The target is an ABM domain-containing protein from Devosia.

Target sequence: MILRQWSARIRTADEARYVAYIEETGAAHYAATDGNLGFQILTSAEADGISTITTLSWWTDLAAVKRFAGEDYQRAQYYPEDDAFLVERTEFVQHHLVRASAMGGVR

Starting minibinder: QKGLSLSERAKIGLLELLKDENISIDKVSLFQVYKYLMENKGFTRKELAEMFKNYKPIKEKIKEELQ

Co-folded model of the target and the binder:
């Protein structure tokens, strides 16, 4: 199981709008990819009105990641619309081999 | 009717993408599809989300047409 982690920085005032944008564009997109196991969208407010936004997505294997992101899967890809939100682009997406996991039901 | 359904528009746009990039439907990434349809075929984010709910049958129709 692979965890794909993308992070970027946005203005804190834009959190709700950008989360909605990612969820609207991402939920059906993740669900359409065979081997997607789920996703989370995270925000963390920093100093000076800046927040980190993170997407976490879980995949059965690297082939599933490539079906989603293409052969150059480690390089972050952006739409022009992302530039309206991003303070700073991230060049690479992190991929982790999941060595252990336990996740209870969330209420 | 004069207008095409969302699925028909997506199929036409996908066939163009595959030809323009010289890539098979089994190799094209979902991000590549998303970007192409939004930037070149005038799809909105809501239209793309709806299209992806039906992506599997659209792919199967493309595979049948390319056979």
């Amino acid at each position: 199981m692979i965890l794909r982690q993308w992070s970027a920085r946005i203005r804190t005032a834009d959190e709700a709008r950008y989360v909605a944008y990612i969820e609207e564009t991402g939920a059906a997109h993740y669900a359409a990819t065979d081997g997607n196991l789920g996703f989370q969208i995270l925000t963390s407010a920093e100093a000076d009105g800046i927040s980190t936004i993170t997407t976490l997505s879980w995949w059965t294997d690297l082939a599933a990641v490539k079906r989603f992101a293409g052969e150059d899967y480690q390089r972050a890809q952006y739409y022009p619309e992302d530039d309206a939100f991003l303070v700073e682009r991230t060049e690479f997406v992190q991929h982790h081999l999941v060595r252990a996991s336990a996740m209870g039901g969330v209420r | 009717q004069k207008g095409l359904s969302l699925s028909e528009r997506a199929k036409i746009g996908l066939l163009e993408l595959l030809k323009d990039e010289n890539i098979s439907i089994d190799k094209v990434s979902l991000f590549q599809v998303y970007k192409y349809l939004m930037e070149n075929k005038g799809f909105t984010r809501k239209e793309l989300a709806e299209m992806f709910k039906n992506y599997k049958p659209i792919k199967e129709k493309i595979k049948e047409e390319l056979q």

Every structure and binding effect here comes from computational prediction, not laboratory testing.

Round 1 tries R45T. The binder's Arg45, in helix 3, rests against target Tyr21 and Thr25 and forms a salt bridge with Glu24. Relative to the starting design, R45T makes a roughly equivalent predicted binder. Threonine keeps both packing contacts without the salt bridge, so that charge pair seems dispensable here. The start remains the running best.

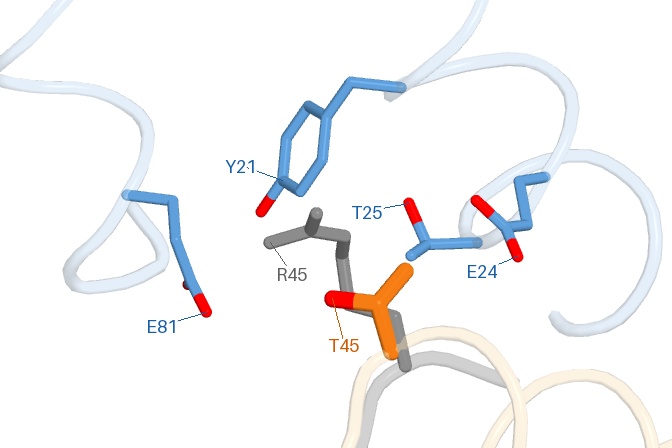
R45T near target Tyr21, Glu24 and Thr25, with the old side chain gray, the new one orange and target residues blue. Here and below, any dashes link polar atoms that lie close in one sampled model; a bond that most other predictions lack is treated as absent in the text.

Round 2 tries F31L. Binder Phe31, in helix 2, lies against target Gln77, Tyr78 and Tyr79, and its backbone hydrogen-bonds to that of Phe68. If F31L is introduced, binding is expected to weaken. No reliable placement emerges; leucine may be a poor replacement for the flat ring in this arrangement.

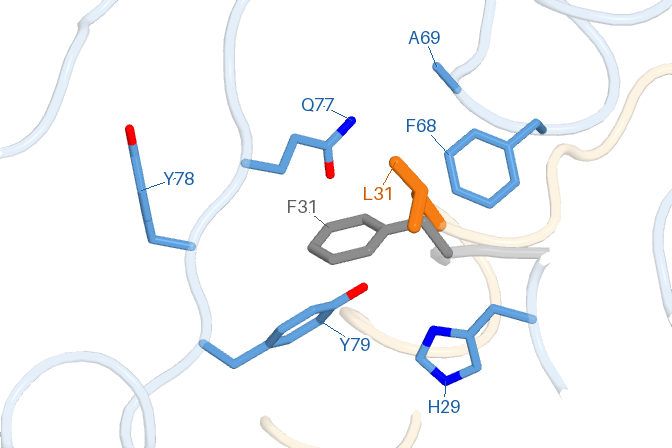
F31L beside target Phe68, Gln77, Tyr78 and Tyr79.

Round 3 tries Y55R, where the binder's helix 3 tyrosine covers target Ala32. Under Y55R, predicted binding is worse. The model cannot dock this variant with confidence, perhaps because a flexible, charged chain covers a methyl group less well than a ring does.

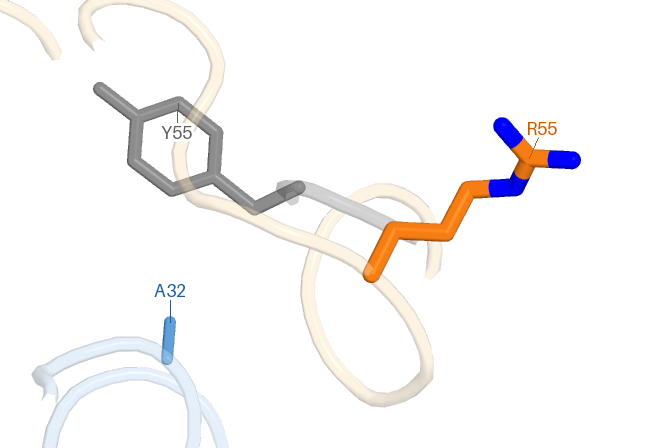
Y55R next to target Ala32.

Round 4 tries L30G/F31N. Binder Leu30 touches target His29, Ala32 and Thr33, while Phe31 meets Gln77 through Tyr79; their backbones bond to target Arg67 and Phe68, respectively. The predicted interface for L30G/F31N is far better than that of the running best. Both backbone bonds survive, Asn31 settles against target Phe68 and Ala69, and binder Met38 gains contact with Tyr79. Shedding bulk may let helix 2 seat more snugly, though neither substitution can be credited alone. The pair is carried forward.

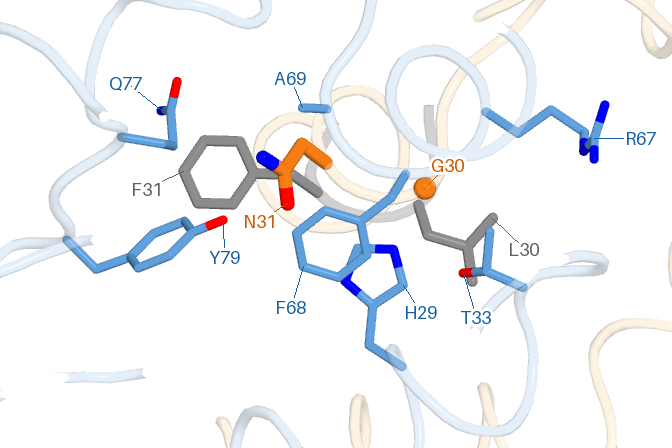
L30G/F31N among target His29, Thr33, Arg67, Phe68, Ala69 and Tyr79.

Round 5 tries G30H. Binder Gly30 offers just its backbone hydrogen bond to target Arg67. The predicted direction of binding for G30H is sharply downward. There is no dependable pose, suggesting that a ring crowds this close backbone approach.

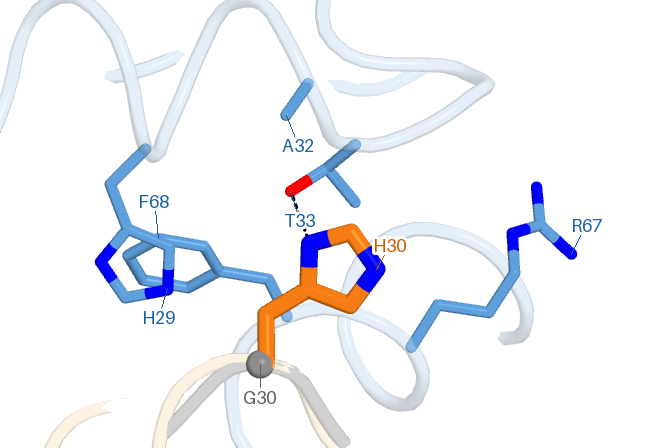
G30H near target His29, Thr33 and Arg67.

Round 6 tries K35T. Binder Lys35, in helix 2, only grazes target Gln77 and Tyr79. K35T, applied to the running best, yields a looser predicted binder. Threonine grazes the same residues, and binder Arg45 gains contact with Tyr79, so the contacts do not explain the loss. Threonine's low helix propensity may contribute.

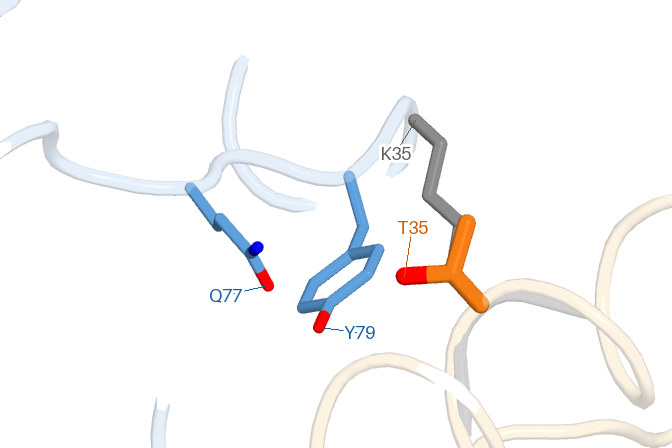
K35T beside target Gln77 and Tyr79.

Round 7 tries S29K/K35R. Binder Ser29, in the loop before helix 2, skims target Lys66 through Gly70, and Lys35 skims Gln77 and Tyr79. Relative to the running best, S29K/K35R makes a poorer predicted binder. The binder shifts, with Lys29 meeting target Ala69, Arg35 meeting Pro80, and Asn31 bonding to Tyr78 and Tyr79. The backbone bonds to target Arg67 and Phe68 both disappear, which probably outweighs those gains.

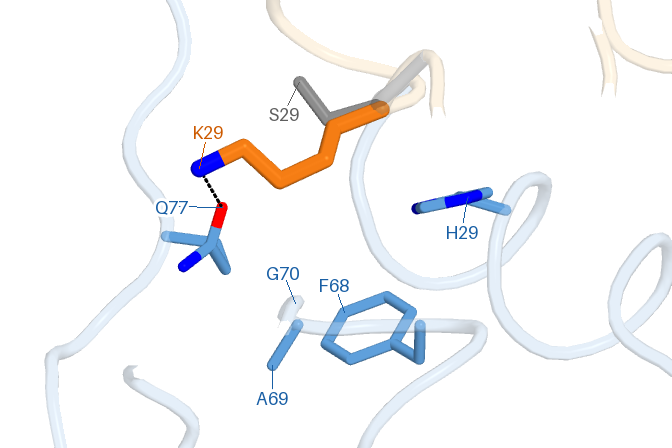
S29K near target Phe68, Ala69 and Gly70, with the old binder laid onto the new pose.

Round 8 tries S29R/F52E. Binder Ser29 lightly brushes the target, while Phe52, in helix 3, covers target Ala28, His29 and Ala32. If S29R/F52E is introduced, binding is expected to weaken greatly. No trustworthy complex results. A carboxylate on that largely nonpolar patch is a plausible cause, but Arg29 could also contribute.

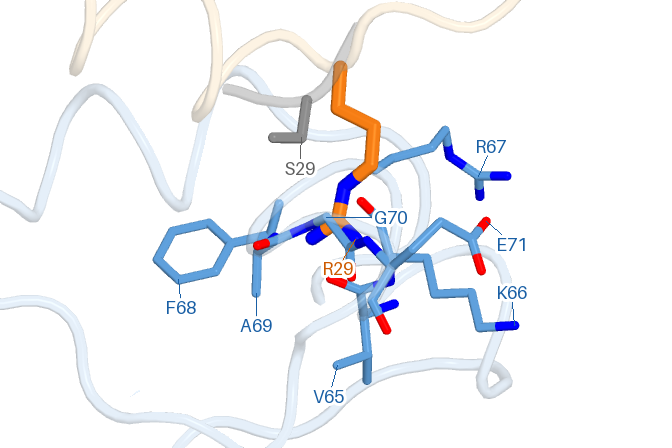
S29R near target Lys66 through Gly70, with the variant laid onto the earlier pose.

Round 9 tries G30P/R45N. Binder Gly30 bonds to the backbone of target Arg67; Arg45 touches target Tyr21 and Thr25 and now forms its salt bridge with Glu81. Under G30P/R45N, predicted binding is far worse. The binder's position becomes uncertain. Proline restricts the backbone and lacks an amide hydrogen, while asparagine lacks arginine's reach and charge; either could matter.

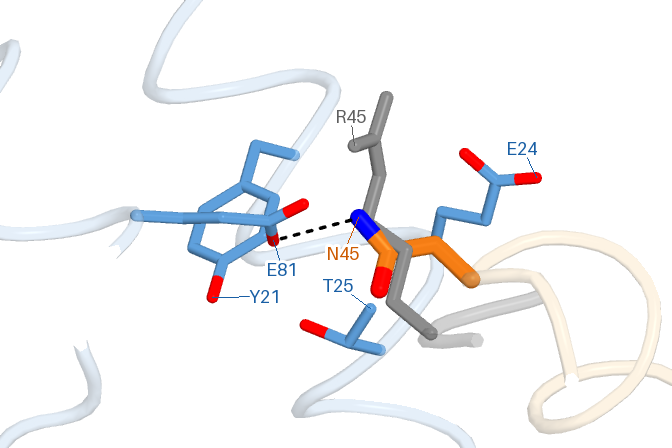
R45N near target Tyr21, Thr25 and Glu81.

Round 10 tries A49K/Y55Q, both in helix 3. Binder Ala49 makes glancing contact with target Glu24 and Ala28, and Tyr55 covers Ala32. The modelled interface for A49K/Y55Q is far worse than that of the running best. No convincing pose is found. Losing the ring would fit the Y55R result, though lysine may also crowd the target helix.

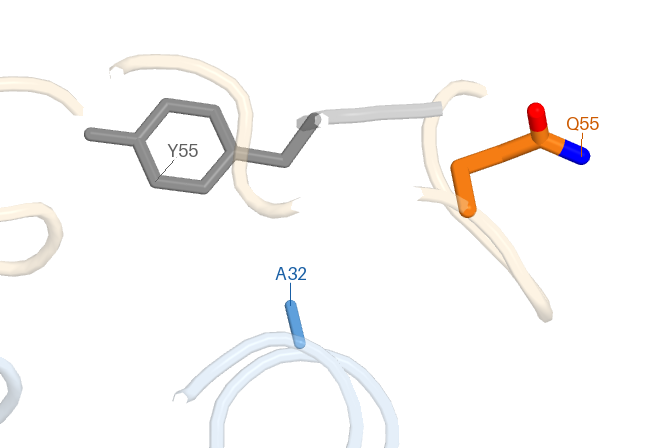
Y55Q beside target Ala32, with the variant laid onto the earlier pose.

Round 11 tries G30Y, at the binder glycine paired with the backbone of target Arg67. For G30Y, predicted binding moves steeply downward. As with histidine, the model finds no reliable placement, again suggesting too little room for a ring.

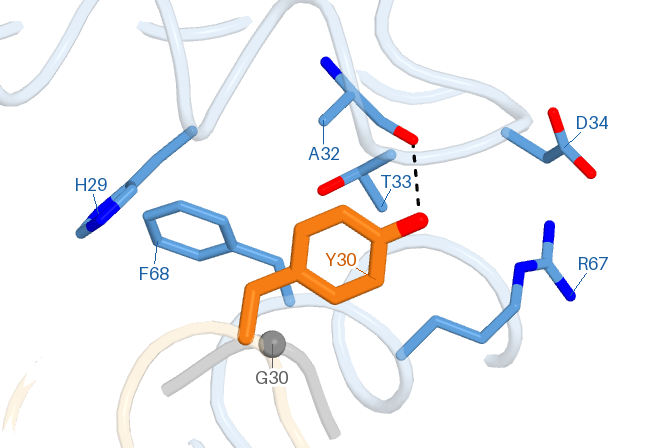
G30Y among target His29, Ala32, Thr33 and Arg67.

Round 12 tries N31Y. Binder Asn31 nestles against target Phe68 and Ala69 and shares a backbone bond with Phe68. N31Y yields a binder predicted to hold the target more loosely. Tyrosine keeps that bond and the Ala69 contact, but trades packing against Phe68 for Gln77 and Tyr79, resembling the original phenylalanine. With Gly30 unchanged, this suggests that a compact polar residue fits better than a ring.

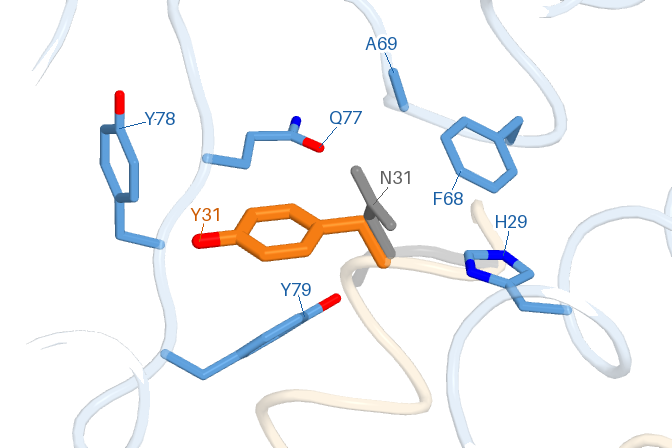
N31Y near target Phe68, Ala69, Gln77 and Tyr79.

Round 13 tries R45L. Binder Arg45 spans target Tyr21, Thr25 and Glu81, forming a salt bridge with the glutamate. Relative to the running best, R45L makes a poorer binder in the model. Leucine retains Tyr21 and Thr25 but loses Glu81, and binder Lys46 leaves target Glu24. Since threonine was tolerated when the bridge went to Glu24, arginine's value probably depends on its surroundings.

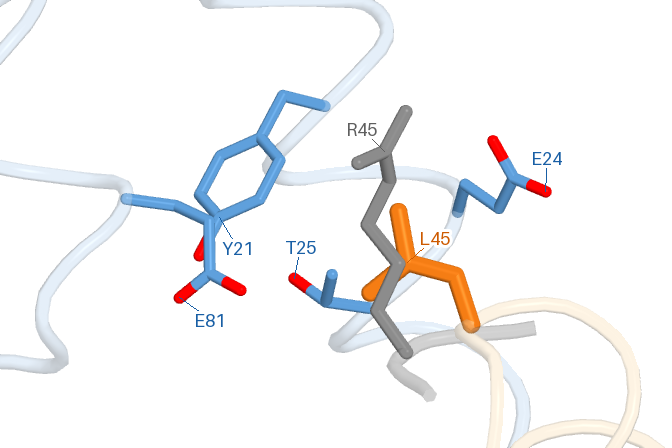
R45L beside target Tyr21, Glu24, Thr25 and Glu81.

Round 14 tries L48I. Binder Leu48, in helix 3, has no consistent contact with the target. If L48I is introduced, binding is expected to improve. Isoleucine makes no consistent contact either, but binder Asn31 gains packing against target Gln77 and a hydrogen bond to Tyr79. The effect is presumably indirect, perhaps through altered packing between the binder's helices. L48I joins the running best.

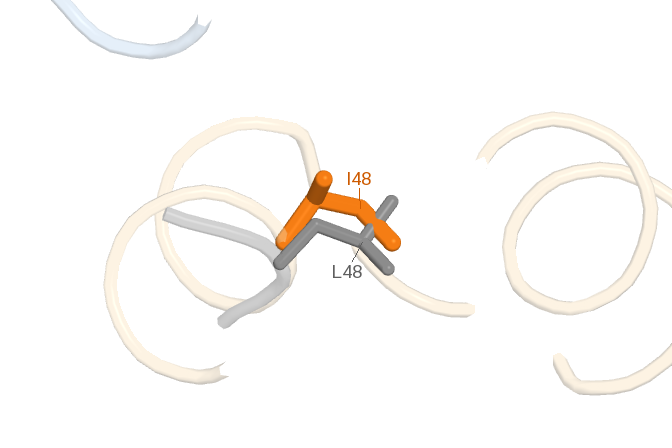
L48I, with no target residue near enough to be drawn.

Round 15 tries R45K/F52Q. Binder Arg45 rests on target Tyr21 and Thr25, and Phe52 on Ala28, His29 and Ala32. Under R45K/F52Q, predicted binding is much worse. The variant cannot be placed with confidence. Lysine preserves the charge, so suspicion falls on losing the Phe52 ring, as in round 8, although neither round isolates it.

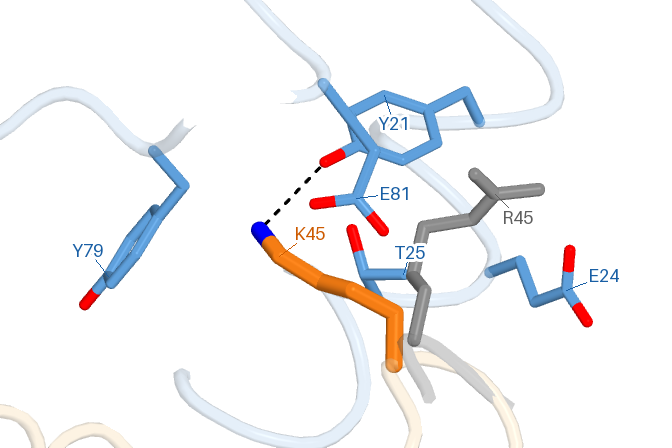
R45K near target Tyr21, Thr25, Tyr79 and Glu81.

Round 16 tries M38Y. Binder Met38, in helix 2, now only just reaches target Glu81. The predicted interface for M38Y is better than that of the running best. Tyrosine lies against target Tyr79, Pro80 and Glu81 and hydrogen-bonds to Glu81, so a broad ring with a polar tip appears to suit this edge. Binder Tyr34 gains a hydrogen bond to the backbone of target Thr25, and Lys35 gains a backbone bond to Tyr79 as Asn31 loses its bond there. M38Y is carried forward.

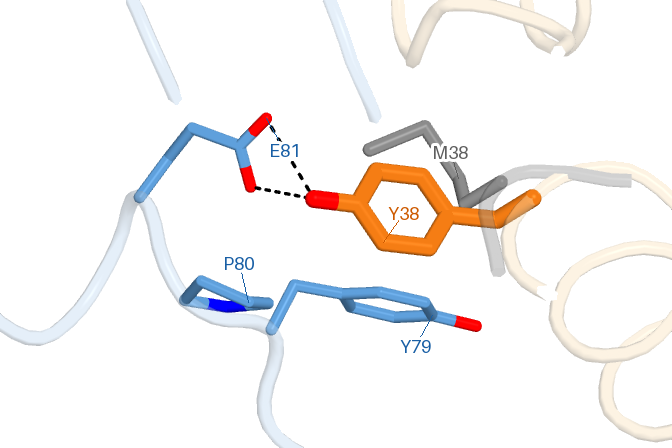
M38Y against target Tyr79, Pro80 and Glu81.

Round 17 tries G30D. Binder Gly30 still makes its backbone bond to target Arg67. With G30D, the predicted direction of binding is strongly downward. Aspartate keeps that bond and adds one to target Thr33, but binder Asn31 loses its hold on Gln77, and Lys35 its bond to Tyr79. Even a modest side chain seems to unseat helix 2, so an added hydrogen bond need not be a net gain.

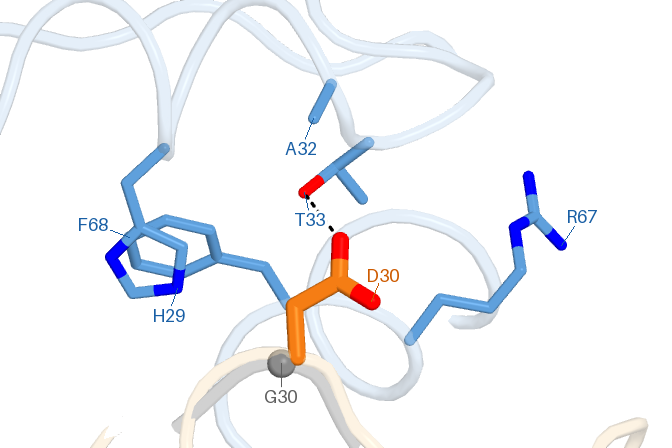
G30D near target His29, Thr33 and Arg67.

The overall best carries L30G/F31N/L48I/M38Y. It has a confidently modelled interface and is predicted to bind far better than the start.

Final sequence: QKGLSLSERAKIGLLELLKDENISIDKVSGNQVYKYLYENKGFTRKEIAEMFKNYKPIKEKIKEELQ

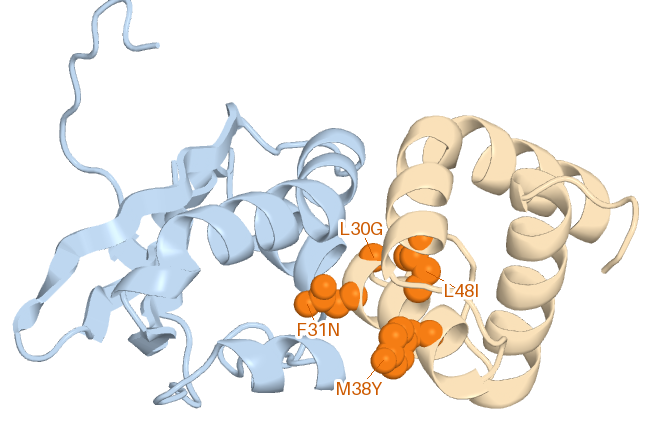
The whole final complex, with the target pale blue, the binder pale orange and side chains that differ from the start as orange spheres.

The predictions favor a binder whose helix 2 pairs closely with the backbone of target Arg67 and Phe68, using glycine at position 30 and a compact, polar asparagine at 31. Further along, binder Tyr34 bonds to target Thr25 and packs against Tyr79, Lys35 meets Gln77 and Tyr79, and Tyr38 offers a ring and hydroxyl to Tyr79 through Glu81.

On helix 3, they favor the long, positive Arg45, which in the final model reaches target Tyr21, Thr25, Tyr79 and Glu81 and forms a salt bridge with Asp82. Binder Ile48 appears to help indirectly, the small Ala49 sits against target Thr25, and aromatic Phe52 and Tyr55 cover the patch around Ala32.

In this arrangement, the predictions argue against side chains at binder position 30, a large ring at 31, threonine at 35, leucine at 45 and arginine at 55. More tentatively, because these were tried only in pairs, they disfavor long positive residues at 29 or 49 and polar replacements for Phe52.